Designing a minibinder for a cyanobacterial OGFr domain protein

The target is an opioid growth factor receptor (OGFr) conserved domain-containing protein from Cyanophyceae.

Target sequence: MTSDTERLLNFYRGQKPDSAGRNIEQIWNWDYNPLESTHDYIQWLFPLKQPSPVNPQAPILNPEVIEIFRNSQELRSRLLKSFLVMLDFYGLQCQDNDPNAVIITQAENYSERQANWLRRSNHNFLRITRILTCLHILGLEQYAIAFLDCLKQIYQTDAPIIGEVTYRYWNNAI

Starting binder: EDDEDDEDDELEDLIYKFFMNPEEISDSELIRILDLLEEFHSEDLYDFEDEVYKSLERRLIKRIKRGI

Here is the predicted structure of the unmutated complex.
Amino acid sequence: MTSDTERLLNFYRGQKPDSAGRNIEQIWNWDYNPLESTHDYIQWLFPLKQPSPVNPQAPILNPEVIEIFRNSQELRSRLLKSFLVMLDFYGLQCQDNDPNAVIITQAENYSERQANWLRRSNHNFLRITRILTCLHILGLEQYAIAFLDCLKQIYQTDAPIIGEVTYRYWNNAI
Amino acid sequence: EDDEDDEDDELEDLIYKFFMNPEEISDSELIRILDLLEEFHSEDLYDFEDEVYKSLERRLIKRIKRGI
């Protein structure tokens, strides 16, 4: 009935909730526990071109919605907000004072936050691949590059935990 | 040569295929994921084991509806 274009745009504009009745602003204000334990919000925050096997009802990207995001600074700002929430969840921070030099670094609480996600075969490795892919598709390429650069730094010290397969998927996402 | 190292890489590749390229994963590949998870014998190896089971269940239900 309602197109995936309308569903994604209404959700991202804050006009309608996701399928679970949550507005995007509610998700942005979640504490870390619901961000970790909920499994059906990430596909709404960072949609991809193919359906999720674990949330197949979530809307997917098509050329129309991709073009609208790429031509709307407002929508890209709201996507950036979703990304900053997830960076904070991972213990990372973004410095974009210079639009030609977006830099992502470990935040002051990184050692505490990494214990939650930097573990062998953790599902956040898959979420990170999704985030990288979505940022790249929807016109936040500079942020995707900065995120990958930060992940490469982390890989230099934690490669045995992350693994070569995950690292390949992260690199290939953008 | 370790077969375990090869199977770790196989498992991770299949998990990524399941989540990132789900239209390309077969039922036998999903079953292979479950076999590999059992072989590694760790309660905490992957958070998504339940998601793989749910995906197989949904595919079975779809087959029953088509085949009936």

Every structure and outcome here is computed, and none is a laboratory measurement.

Trial 1. Problem: Is Asp13Gln + Met20Ala predicted to hold the target more firmly than the starting binder does? Solution: No, far less firmly. In the binder's first helix, Asp13 forms a salt bridge with target Arg168, while Met20 rests against target Thr129. The variant has no reliable pose, so lost charge and lost bulk are both only suspects.

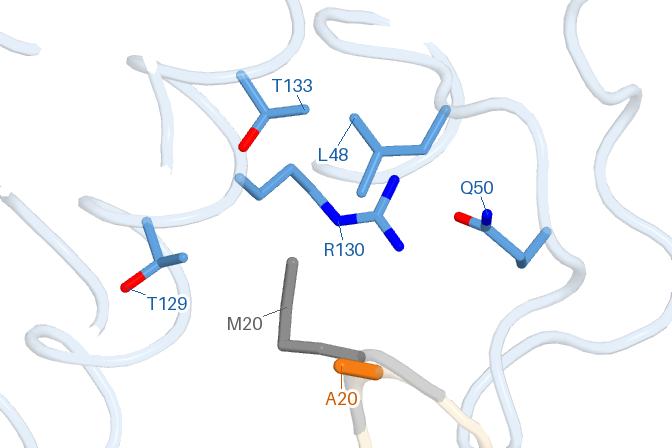
Met20Ala near target Gln50 and Thr129, with the old side chain gray, the new one orange and target residues blue. Dashes in these pictures mark polar contacts in a single prediction; a bond that most other predictions lack is treated as absent in the text.

Trial 2. Problem: Does Phe18Pro + Glu23Asp weaken or strengthen predicted binding? Solution: It weakens it greatly. Phe18 lies against target Pro53, whereas Glu23, in a loop, only grazes target Gln50. No convincing pose emerges, perhaps because proline both removes the aromatic ring and disrupts the first helix.

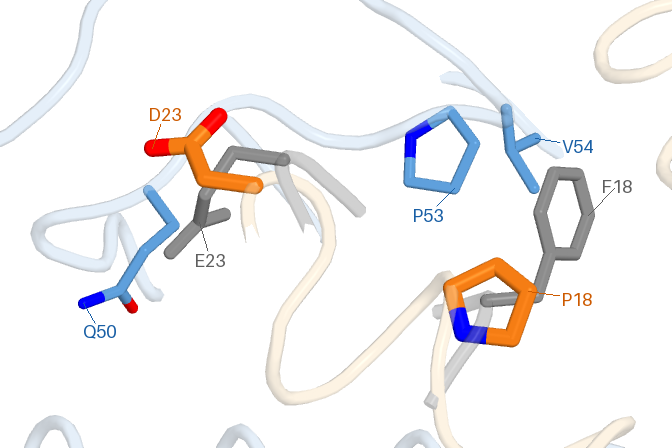
Phe18Pro + Glu23Asp near target Gln50, Pro53 and Val54.

Trial 3. Problem: Is the target expected to be bound less tightly after Tyr16Met + Arg58Asn? Solution: No, about as tightly. Met16 gives up tyrosine's hydrogen bonds but still nestles among target Phe125, Leu126, Thr166 and Tyr169. In the third helix, Asn58 loses arginine's hydrogen bond to the target Pro53 backbone. These bonds appear dispensable.

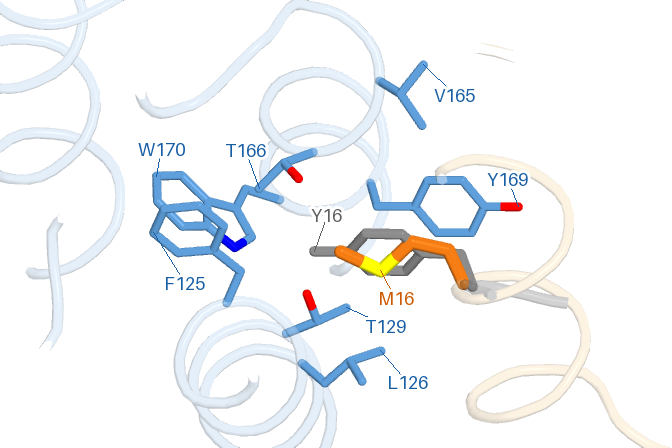
Tyr16Met among target Phe125, Leu126, Thr166 and Tyr169.

Trial 4. Problem: Should Tyr46His + Asp47Lys give a firmer modelled hold than the current lead? Solution: No, a much looser one. In this binder loop, Tyr46 has no lasting contact, and Asp47 touches target His123 near the like-charged Glu36. Reversing that charge looks attractive, yet the variant cannot be placed reliably, and the contacts do not say why.

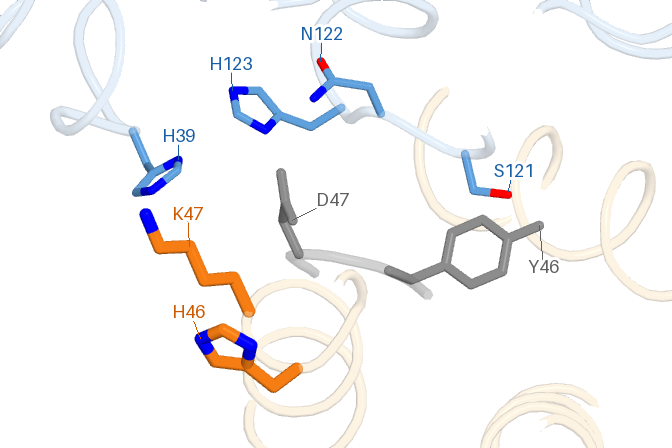
Tyr46His + Asp47Lys, laid onto the earlier pose, near target His39 and His123.

Trial 5. Problem: Is predicted binding weaker or stronger with Tyr16Leu + Met20Tyr? Solution: Much weaker, with no dependable pose. Leucine cannot reproduce Tyr16's hydrogen bonds to target Thr129 and Thr166, and position 20 gains a polar-tipped ring beside Thr129. Since Met16 also lacks those bonds, side-chain fit is the likelier trouble.

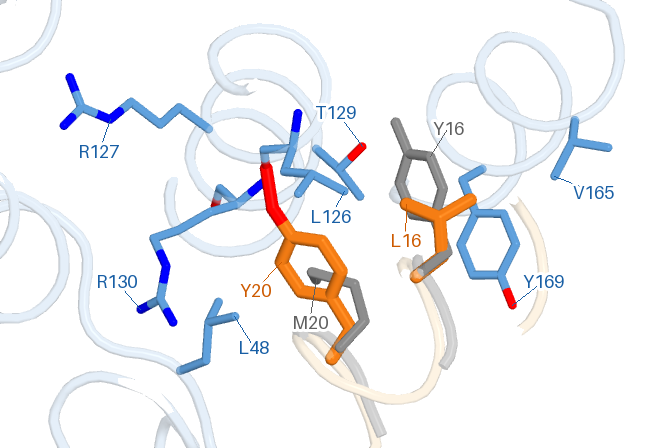
Tyr16Leu + Met20Tyr near target Leu126, Thr129 and Tyr169.

Trial 6. Problem: Will Tyr46Ser + Asp47Ser loosen the predicted hold? Solution: No, it stays about the same. Neither serine keeps a steady contact, so the touch on target His123 and the repulsion from target Glu36 both go, while binder Phe19 reaches target Pro53. Neither original loop side chain seems essential.

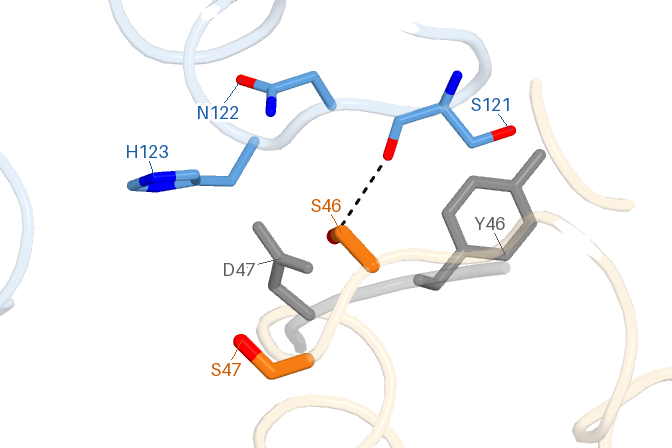
Tyr46Ser + Asp47Ser near target Ser121, Asn122 and His123.

Trial 7. Problem: Is Phe19Met + Met20Phe predicted to bind more firmly than the current lead? Solution: Yes, and it becomes the lead. Met19 preserves the contacts with target Val54 and Leu126. Phe20 extends beyond target Thr129 to Leu48, Leu126 and Arg130. That broader nonpolar packing plausibly helps, though neither mutation is tested alone.

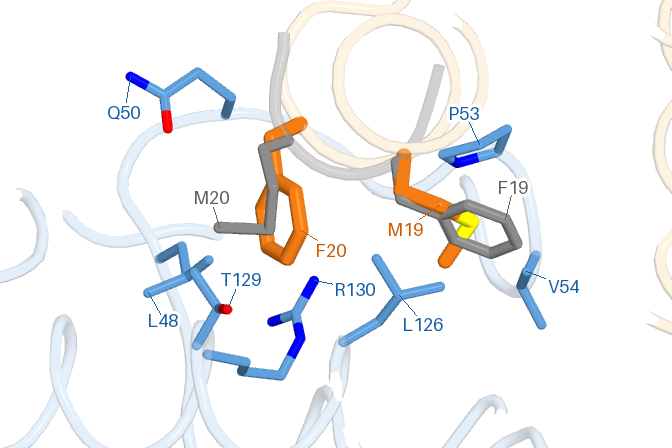
Phe19Met + Met20Phe near target Leu48, Val54, Leu126 and Arg130.

Trial 8. Problem: Does Phe20Tyr + Leu45Asn weaken or strengthen computed binding? Solution: It weakens it sharply. Tyr20 hydrogen-bonds to the target Leu126 backbone but no longer packs against Leu126 or Arg130. In the loop, Asn45 gives up most of leucine's contact with target Arg120 and Ser121, and the pose shifts. Together with trial 5, this suggests a hydroxyl suits position 20 poorly.

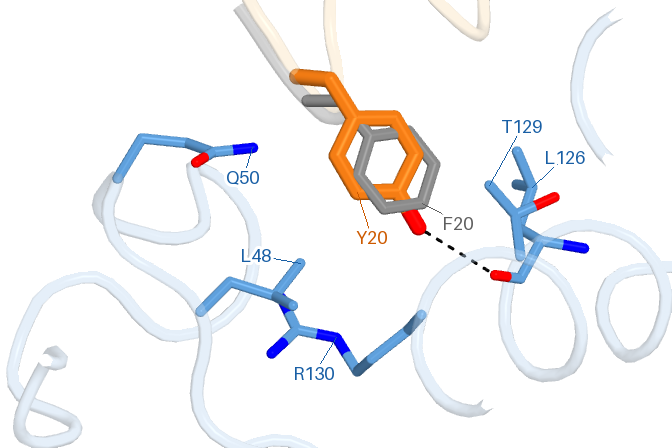
Phe20Tyr near target Leu48, Leu126, Thr129 and Arg130.

Trial 9. Problem: Is binding predicted to be less tight after Asp13Trp + Tyr16Arg? Solution: Yes, far less. Trp13 still touches target Val165 but forfeits the salt bridge to Arg168 and a hydrogen bond to Tyr169. Arg16 loses target Phe125 and Thr129 and puts a charge in a largely nonpolar pocket. Either could be costly.

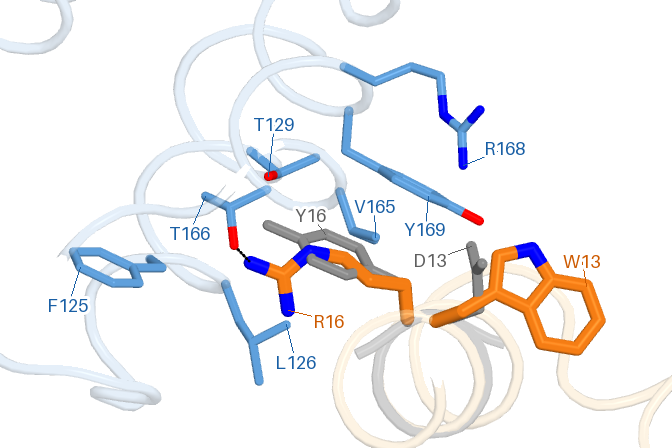
Asp13Trp + Tyr16Arg near target Phe125, Arg168 and Tyr169.

Trial 10. Problem: Does Tyr16Ile + Leu45Tyr give a firmer predicted hold than the current lead? Solution: No, a far weaker one. Ile16 reaches only target Tyr169, and binder Ile15 and Met19 lose target Leu126. Tyr45 gains a hydrogen bond to target Ser121 but leaves Arg120. Short, branched isoleucine probably underfills the pocket.

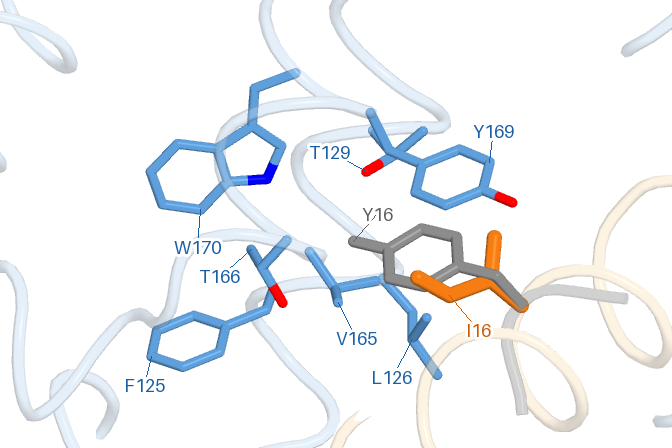
Tyr16Ile near target Phe125, Leu126 and Tyr169.

Trial 11. Problem: Will Glu12Tyr + Tyr46Phe weaken or strengthen modelled binding? Solution: Neither; it holds roughly steady. In the first helix, Tyr12 retains glutamate's hydrogen bond to target Ser121 and its contact with Val165, so charge seems optional here. Phe46 loses the contacts that Tyr46 makes with target Ser121 and Leu126 in the current lead.

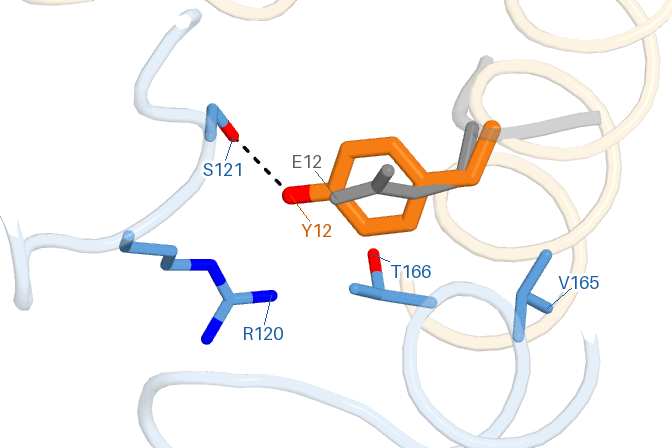
Glu12Tyr near target Ser121 and Val165.

Trial 12. Problem: Is the target expected to be held less tightly after Glu23Ser + Tyr46Phe? Solution: No, about equally. Position 23 merely brushes the target, at Pro51 before and Gln50 after. Phe46 again loses its contacts, while binder Glu51 picks up target His39. Both mutated loop positions appear peripheral.

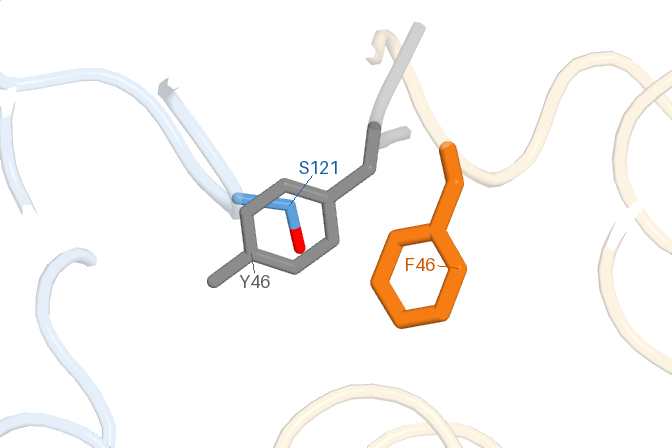
Tyr46Phe near target Ser121, with the old binder laid onto the new pose.

Trial 13. Problem: Is Tyr16Phe + Glu51Ile predicted to bind more firmly than the current lead? Solution: Yes, and it takes over as lead. Phe16 sheds the hydrogen bonds yet packs against target Phe125, Leu126, Thr129, Thr166 and Tyr169. In the third helix, Ile51 adds target Pro53 to the existing Val54 contact, and binder Met19 also reaches Pro53. Both surfaces seem to suit nonpolar partners, although the credit cannot be divided.

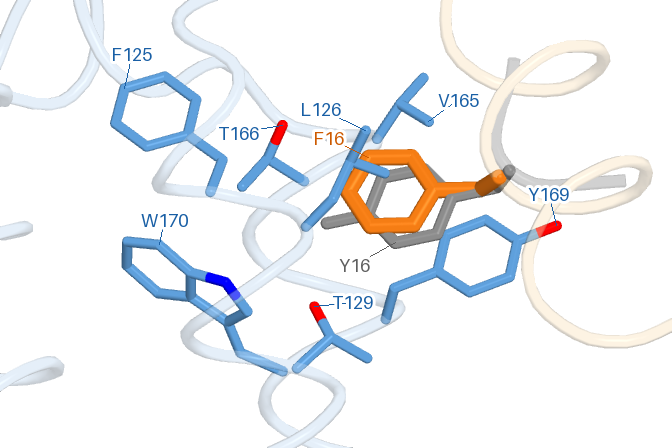
Tyr16Phe among target Phe125, Leu126, Thr129, Thr166 and Tyr169.

Trial 14. Problem: Does Asp8Ile + Glu12Asp weaken or strengthen predicted binding? Solution: It strengthens it, and both mutations carry forward. Early in the first helix, Ile8 trades a salt bridge with target Arg120 for packing against it. Asp12 and binder Asp9 now pair with that arginine, and Asp12 keeps target Ser121 and Val165. Arg120 thus has both nonpolar and acidic partners, which may explain the gain.

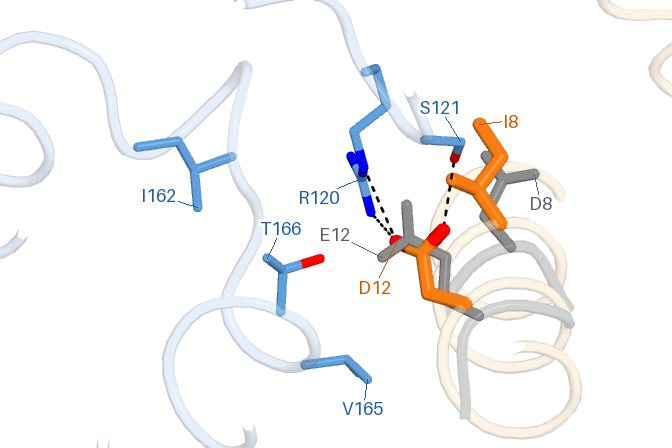
Asp8Ile + Glu12Asp near target Arg120, Ser121 and Val165.

Trial 15. Problem: Will Phe40Asn + Leu45Asp make modelled binding less tight? Solution: No, it is about as tight. Position 40, in the second helix, has no steady contact either way. Asp45 loses leucine's packing against target Ser121 and His123, while binder Asp44 rearranges its bonds from Asn122 toward His123, perhaps compensating.

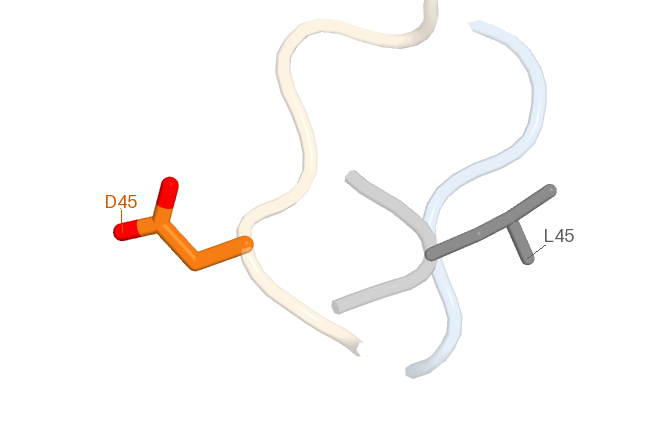
Leu45Asp, with the old binder laid onto the new pose and no target residue close enough to draw.

Trial 16. Problem: Should Phe16Ile + Tyr46Phe give a firmer predicted hold than the current lead? Solution: No, a weaker one. Ile16 again touches only target Tyr169, and binder Phe20 loses its backbone hydrogen bond to target Gln50. Phe46 keeps target His39 but not His123. Since earlier leads tolerate Tyr46Phe, the underfilled pocket is the likelier cause.

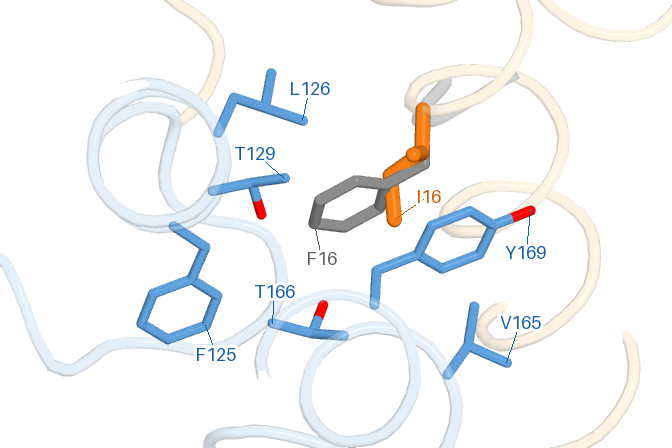
Phe16Ile near target Phe125, Leu126 and Tyr169.

Trial 17. Problem: Is computed binding weaker or stronger with Asp9Glu + Asp13Glu? Solution: Neither; it is about level. Glu13 keeps the salt bridge to target Arg168, exchanging a hydrogen bond to Tyr169 for contact with Val165. Glu9 leaves target Arg120 and approaches the like-charged Glu164 at no evident cost, perhaps because binder Asp12 still pairs with Arg120.

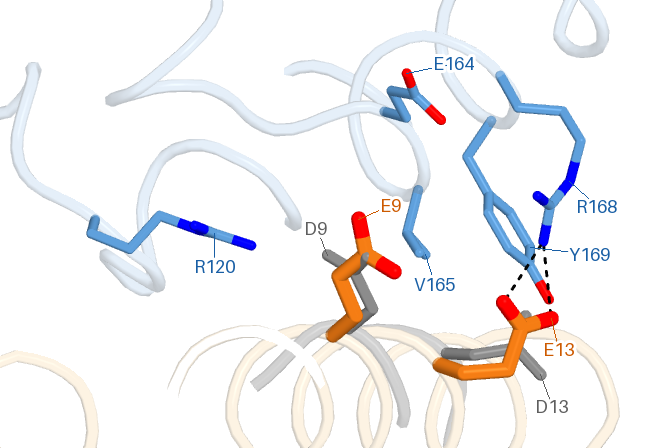
Asp9Glu + Asp13Glu near target Arg120, Glu164 and Arg168.

The best design is the lead from trial 14, carrying Asp8Ile + Glu12Asp + Tyr16Phe + Phe19Met + Met20Phe + Glu51Ile. It is predicted to bind far better than the starting binder, with a confidently modelled interface.

Final binder: EDDEDDEIDELDDLIFKFMFNPEEISDSELIRILDLLEEFHSEDLYDFEDIVYKSLERRLIKRIKRGI

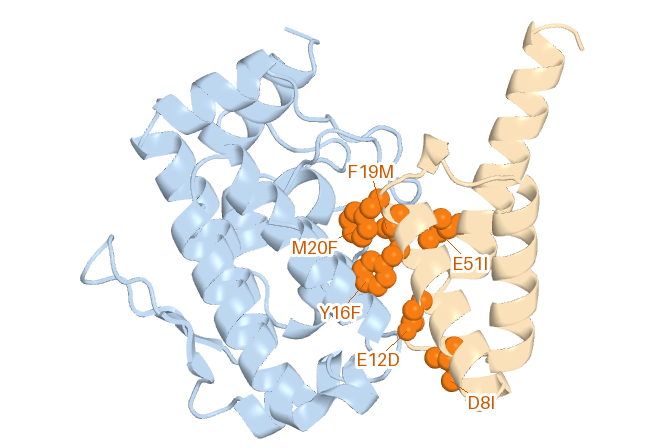
The final complex, with the target pale blue, the binder pale orange and side chains that differ from the start as orange spheres.

For this target, the predictions favor a nonpolar core on the binder's first helix. Phe16 fills the pocket between target Phe125, Leu126 and Tyr169, and Phe20 covers target Leu48, Leu126, Thr129 and Arg130. Binder Phe18, Met19 and Ile51 supply nonpolar cover for target Pro53, the latter two also reaching Val54. Beside this core, the predictions favor an acid at position 13 for target Arg168, and Ile8 with Asp9 and Asp12 around target Arg120. Positions 23, 40 and 45 to 47 tolerate some substitutions, but not all.

Though always tested in pairs, the mutations that the predictions disfavor include isoleucine, leucine or arginine at 16, alanine or tyrosine at 20, proline at 18, and loss of the acid at 13.